A serine that follows an aspartate, in the motif where carrier domains typically bear their phosphopantetheine arm, is the most distinctive residue of this site. The target is a carrier domain-containing protein from Streptomyces, and the binder is a helical minibinder of 93 residues. All structures and binding outcomes here come from computation, not experiment.

Target sequence: MVREWDEHFDGLMRQVLKGLPAGAEIVPDLDLAAQGVDSMAIVELIVQVEETYGIVFPDEAIHPETFATPSALWKAISGQISPERSGEGL

Starting binder sequence: SHFSFSEEEAERRERRFESVVAYFHLVLSRAARLYKRRGLSKFSPEEIEEIVEENKEKATEAFRRIFQDEDFDEEELDEAIDELFIDFRQALR

Co-folded model of the target and the binder:
Amino acid sequence: MVREWDEHFDGLMRQVLKGLPAGAEIVPDLDLAAQGVDSMAIVELIVQVEETYGIVFPDEAIHPETFATPSALWKAISGQISPERSGEGL
Amino acid sequence: SHFSFSEEEAERRERRFESVVAYFHLVLSRAARLYKRRGLSKFSPEEIEEIVEENKEKATEAFRRIFQDEDFDEEELDEAIDELFIDFRQALR
Repeated sequence: MVREWDEHFDGLMRQVLKGLPAGAEIVPDLDLAAQGVDSMAIVELIVQVEETYGIVFPDEAIHPETFATPSALWKAISGQISPERSGEGL
Repeated sequence: SHFSFSEEEAERRERRFESVVAYFHLVLSRAARLYKRRGLSKFSPEEIEEIVEENKEKATEAFRRIFQDEDFDEEELDEAIDELFIDFRQALR
């Protein structure tokens, strides 16, 4: 498997990674801060993720490790997708 | 409503604006702490204003991209941005 996330997340990552060459693969452990992803890009990303996946990030999910790499962010997204469906089970 | 835009859509946009402002607040608070830790020293007033101005420009651009000129008041945006950076500026001191 070449990547662990879907095409929608891949597109969002390409939007925030300004210097990414066309067709380049996004490495799961890519250091986003080293790629120039700053606080403003993180807010844009949060909003776009919430819109795309119909989720709401809790405050505790918004911390340095969550936005360190694409893999970390995808894991946080995946964890939030479940709450909307599992809320009925609680 | 059938195909018409409604109060429900307007309320959703307002909640989105408030959420975006809240996310900026959280992210900027963290950013200010990171700036201070990496700097290991106090910023001069001039350095603080340079950091603030750069981030304000980026925040304004980010807001515009997020909302894509949806029905929001430009004055409301300017006020929200100014308010966000009062705390950010103070945190850099």

The first trial makes two replacements in binder helix 1, Arg30Met and Leu34Glu, and the variant is predicted to be a far stronger binder than the starting design. The starting design cannot be placed reliably on the target. Now Met30 rests against target His63 and Pro64, while Glu34 finds no lasting partner. An uncharged side chain may suit that patch better than arginine, but the two replacements arrive together and neither can take the credit alone. Both are carried forward.

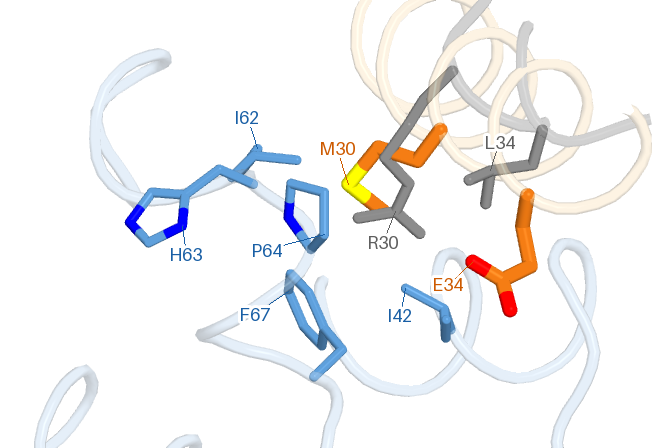
Arg30Met and Leu34Glu near target Ile62, His63 and Pro64, with old side chains in gray, new ones in orange and target residues in blue. In every panel, a dashed line is a polar contact in that particular model; some don't hold up in repeat predictions, and the text doesn't count them.

Arg65Tyr, in helix 2, is computed to harm binding relative to the best design so far. Arg65 forms a salt bridge with target Glu44, whereas tyrosine only grazes Glu44 and Gln48. Binder Tyr23 also loses its packing against target Phe57. The missing charge pair is the likely cost, and arginine stays.

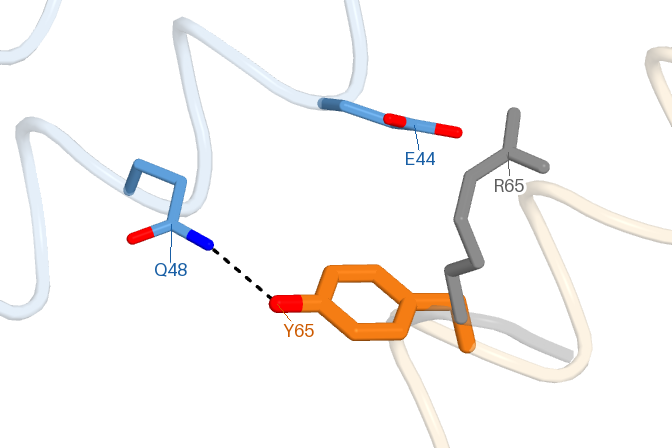
Arg65Tyr beside target Glu44 and Gln48.

With Met30Gln in place, the binder's hold is expected to stay about the same. Glutamine keeps methionine's packing against target His63 and Pro64 and adds a hydrogen bond to the backbone of Ile62. Meanwhile binder Tyr23 loses both its packing and its hydrogen bond with target Phe57. Gain and loss may cancel, and methionine is retained.

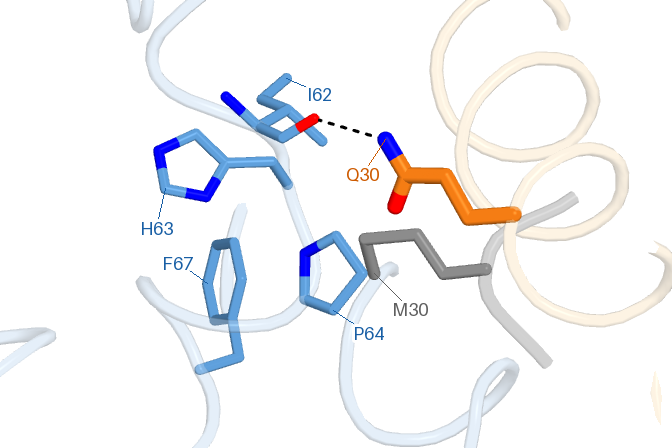
Met30Gln with target Ile62, His63, Pro64 and Phe67.

With Met30Leu, the modelled binder appears to bind about as tightly. Leucine lies against target Pro64 but gives up His63, and binder Leu28 gains packing against target Met40. Position 30 thus seems to accept several uncharged side chains of moderate size. Methionine again stays.

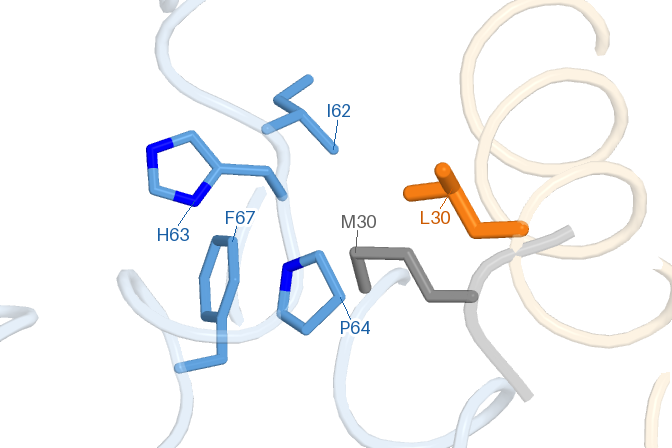
Met30Leu with target Ile62, His63, Pro64 and Phe67.

The Ala31Arg variant, altered in helix 1, is predicted to be a weaker binder than the best design so far. Alanine and arginine alike only brush target Ser39, but binder Val27 loses contact with target Ile42, and binder Lys58 with target Met40. Making room for the long side chain may shift the binder enough to loosen other packing, so alanine is kept.

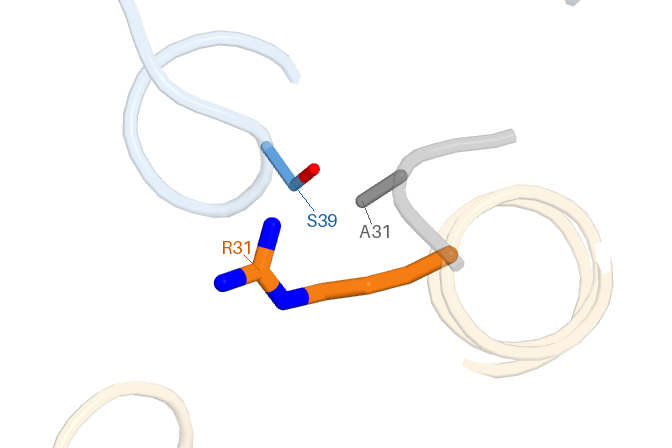
Ala31Arg beside target Ser39.

Phe24Arg, also in helix 1, is computed to be very harmful to binding. Phenylalanine lies against target Met40 and Val43, and with arginine the binder no longer has a dependable placement. These nonpolar residues offer nothing to pair with a charge, which probably makes arginine costly to bury. The replacement is dropped.

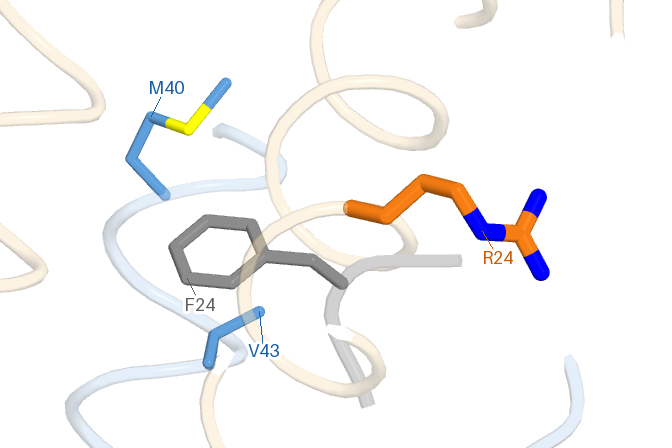
Phe24Arg, laid onto the earlier design's pose, with target Met40 and Val43.

Once Leu28His is introduced, one helical turn along, the binder's hold is expected to loosen greatly. Leucine only skims target Met40, yet with histidine the binding arrangement becomes uncertain. So light a contact does not explain so large a loss, although a polar ring may be poorly tolerated beside the methionine. Leucine remains.

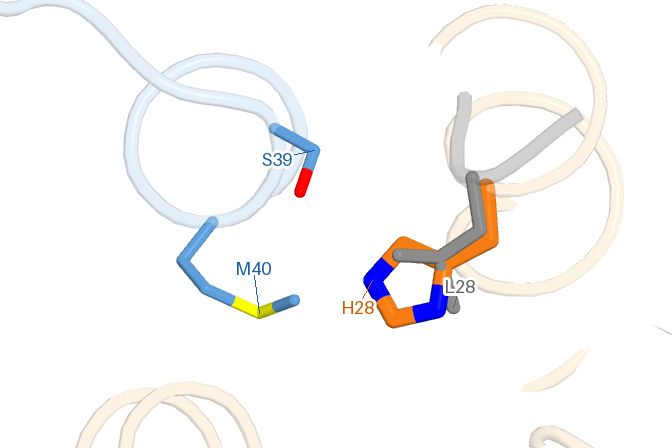
Leu28His near target Ser39 and Met40.

With Tyr23Asp and Val27Leu together in helix 1, the modelled binder appears to bind less tightly. Tyr23 packs against target Ile46, Glu50, Phe57 and Ile62, and hydrogen bonds to Glu50 and the Phe57 backbone. Aspartate gives all this up and puts a negative charge near Glu50. At position 27, leucine keeps target Ile42 and Val43 and trades Ser39 for Ile62, while binder Leu28 gains packing against target Met40. Losing the tyrosine is the more plausible cause, but the trial does not separate the two replacements. Neither is kept.

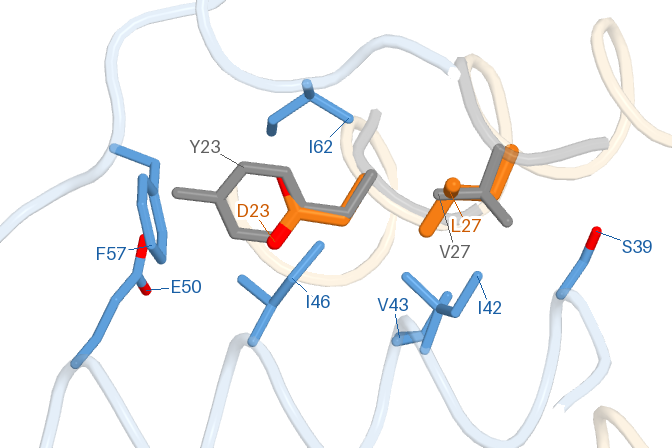
Tyr23Asp and Val27Leu with target Ile42, Val43, Ile46, Glu50, Phe57 and Ile62.

The Leu26Ser variant is predicted to be a stronger binder than the best design so far. Leucine at this helix 1 position touches target Asp59 and Ile62, whereas serine touches only Ile62. A carboxylate prefers water to a hydrocarbon neighbor, so withdrawing leucine may leave Asp59 better solvated. Not every contact need be a favorable one. Ser26 is carried forward.

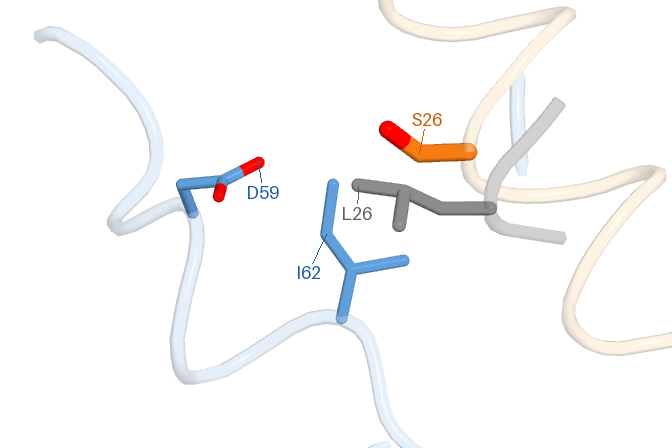
Leu26Ser beside target Asp59 and Ile62.

Gln90Glu, in helix 3, is computed to be inconsequential for binding. Neither side chain makes a sustained contact with the target, so the added charge presumably has little to act on. Glutamine stays.

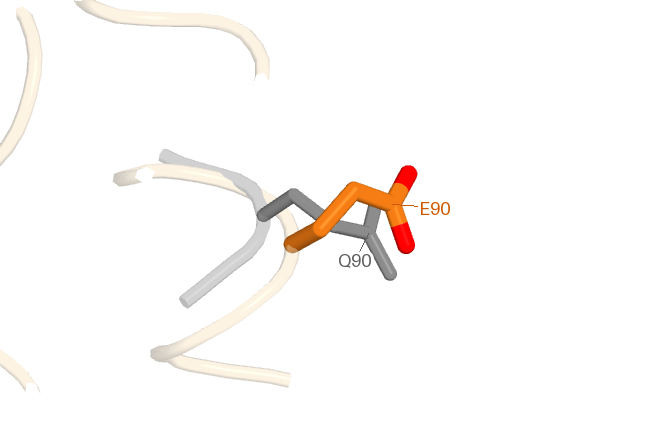
Gln90Glu, with no target residue close enough to be drawn.

Provided Phe24Ala is present, the binder's hold is expected to tighten. Alanine keeps the contact with target Val43 and gives up Met40, while binder Lys58 gains packing against target Asp38. Removing the bulky ring may let the two proteins settle together more comfortably. Unlike arginine at this position, alanine does so without bringing a charge to a nonpolar surface. Ala24 joins the best design so far.

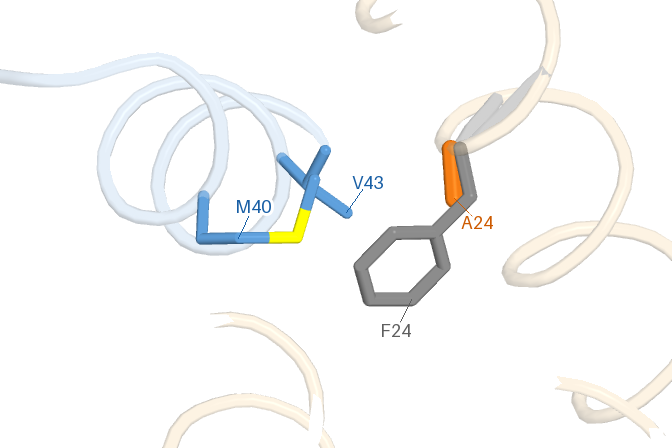
Phe24Ala with target Met40 and Val43.

With Ser19Arg in helix 1 and Ile86Glu in helix 3, the modelled binder appears to bind just about as tightly. Serine scarcely reaches target Glu50, and arginine forms a salt bridge with it. Position 86 has no stable target contact before or after. A salt bridge near the edge of an interface competes with water, which may explain the lack of gain. Neither replacement is adopted.

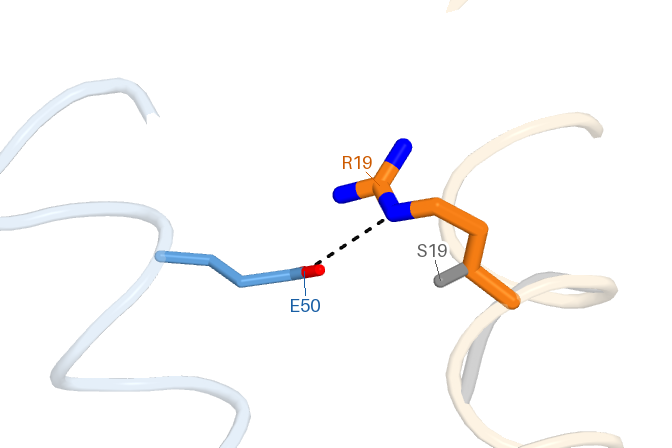
Ser19Arg beside target Glu50.

The Asp78Lys variant is predicted to bind much like the best design so far. This helix 3 position does not engage the target with either side chain, so reversing its charge seems to matter little, even against an acidic target. Aspartate is retained.

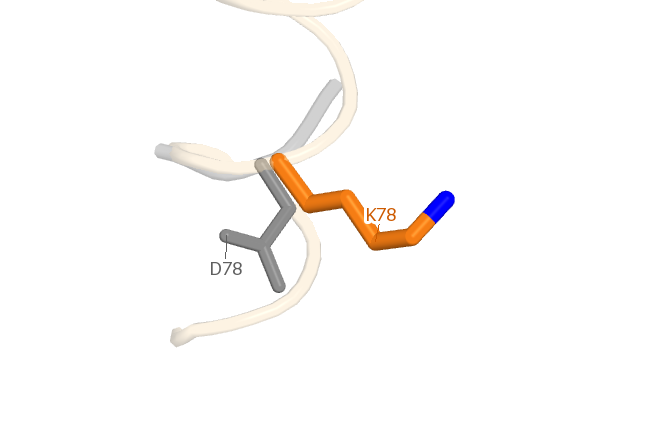
Asp78Lys, with no target residue near enough to show.

Ser19Arg, now paired with Ile81Leu in helix 3, is computed to have little effect on binding. Arginine again turns a faint contact with target Glu50 into a salt bridge, and neither residue at position 81 holds a target contact. Elsewhere, packing is lost between binder Glu34 and target Pro64, and between binder Lys58 and target Asp38. In both pairings, then, the new salt bridge comes with no net predicted benefit. The pair is set aside.

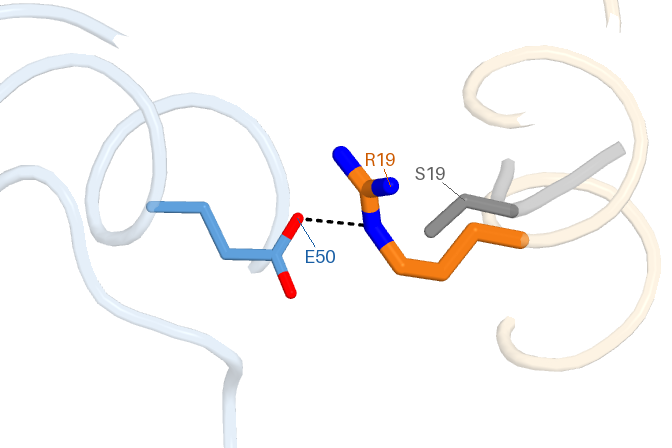
Ser19Arg with target Glu50.

When Val27His is present, the binder's hold is expected to loosen sharply. Valine nestles against target Ser39, Ile42 and Val43. Histidine touches these, reaches Ile46 and Phe67, and adds a backbone hydrogen bond with Ser39. Its neighbors, however, are disturbed: binder Tyr23 trades packing against target Phe57 for Val43, Ala24 loses target Val43, and Ser26 loses target Ile62. The larger, polar ring probably wedges into a nonpolar patch at a cost its extra contacts cannot repay. Valine stays.

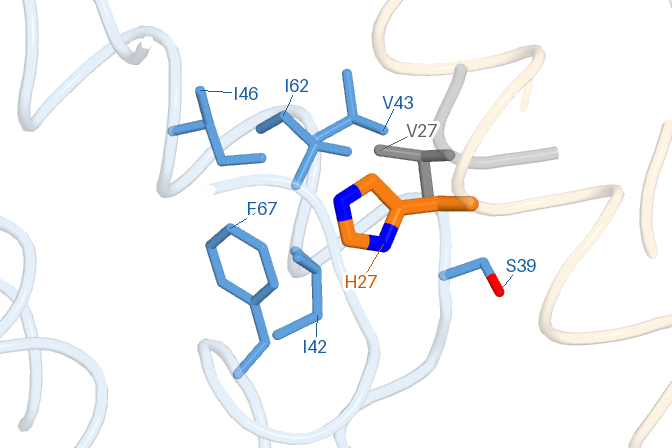
Val27His among target Ser39, Ile42, Val43, Ile46, Ile62 and Phe67.

With Ala31Arg and the helix 3 replacement Arg89Phe, the modelled binder appears to bind less tightly. Position 31 still only grazes target Ser39, and position 89 has no persistent target contact in either form. These contacts do not explain the loss, though it agrees with the result for Ala31Arg alone. Neither replacement is kept.

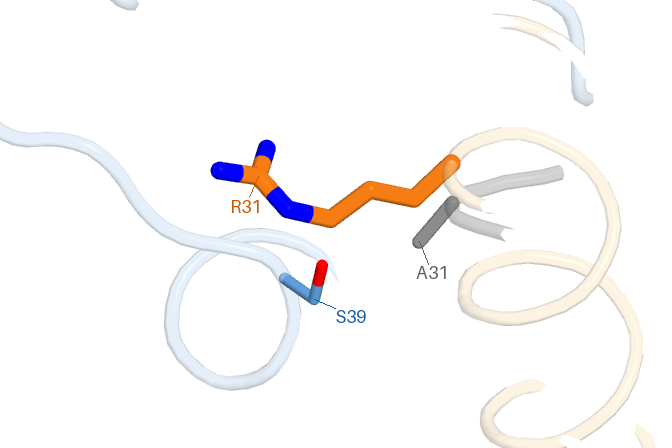
Ala31Arg next to target Ser39.

The best design overall carries Phe24Ala, Leu26Ser, Arg30Met and Leu34Glu. It is predicted to bind far better than the starting design, and its interface is modelled with confidence.

Final binder sequence: SHFSFSEEEAERRERRFESVVAYAHSVLSMAAREYKRRGLSKFSPEEIEEIVEENKEKATEAFRRIFQDEDFDEEELDEAIDELFIDFRQALR

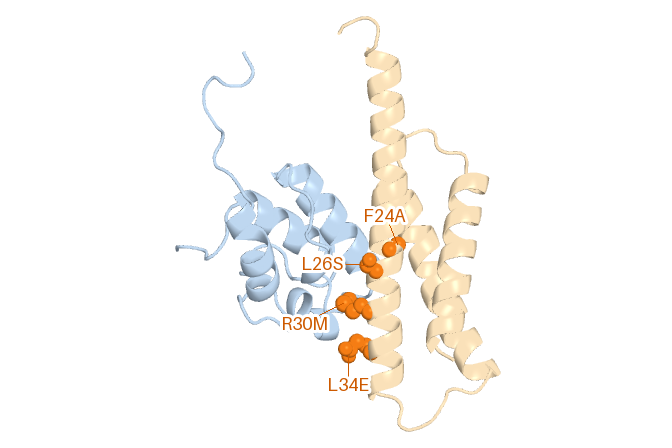
The final complex, with the target in pale blue, the binder in pale orange and the side chains that differ from the start as orange spheres.

The predictions favor a binder whose first helix lays a largely uncharged face across the target's nonpolar surface. Tyr23 supplies both aromatic packing and hydrogen bonds around target Ile46, Glu50, Phe57 and Ile62. Small nonpolar side chains, Ala24 and Val27, suit the area around target Val43, and Leu28 meets target Met40. Serine is preferred to leucine at position 26, near target Asp59. At position 30, methionine, glutamine or leucine serves beside target Pro64, which binder Glu34 also touches in the final model.

Helix 2 adds packing from Ala59, Ala62 and Ile66 along target Met40, Glu44 and Val47. Around this center, binder Arg16, Lys58 and Arg65 pair with target Glu51, Asp38 and Glu44 respectively, although only Arg65 is probed by a replacement. The predictions argue against arginine at positions 24 and 31, histidine at 27 and 28, and giving up Arg65 or, probably, Tyr23. They show little to gain from an extra salt bridge at position 19 or from the changes tried in helix 3.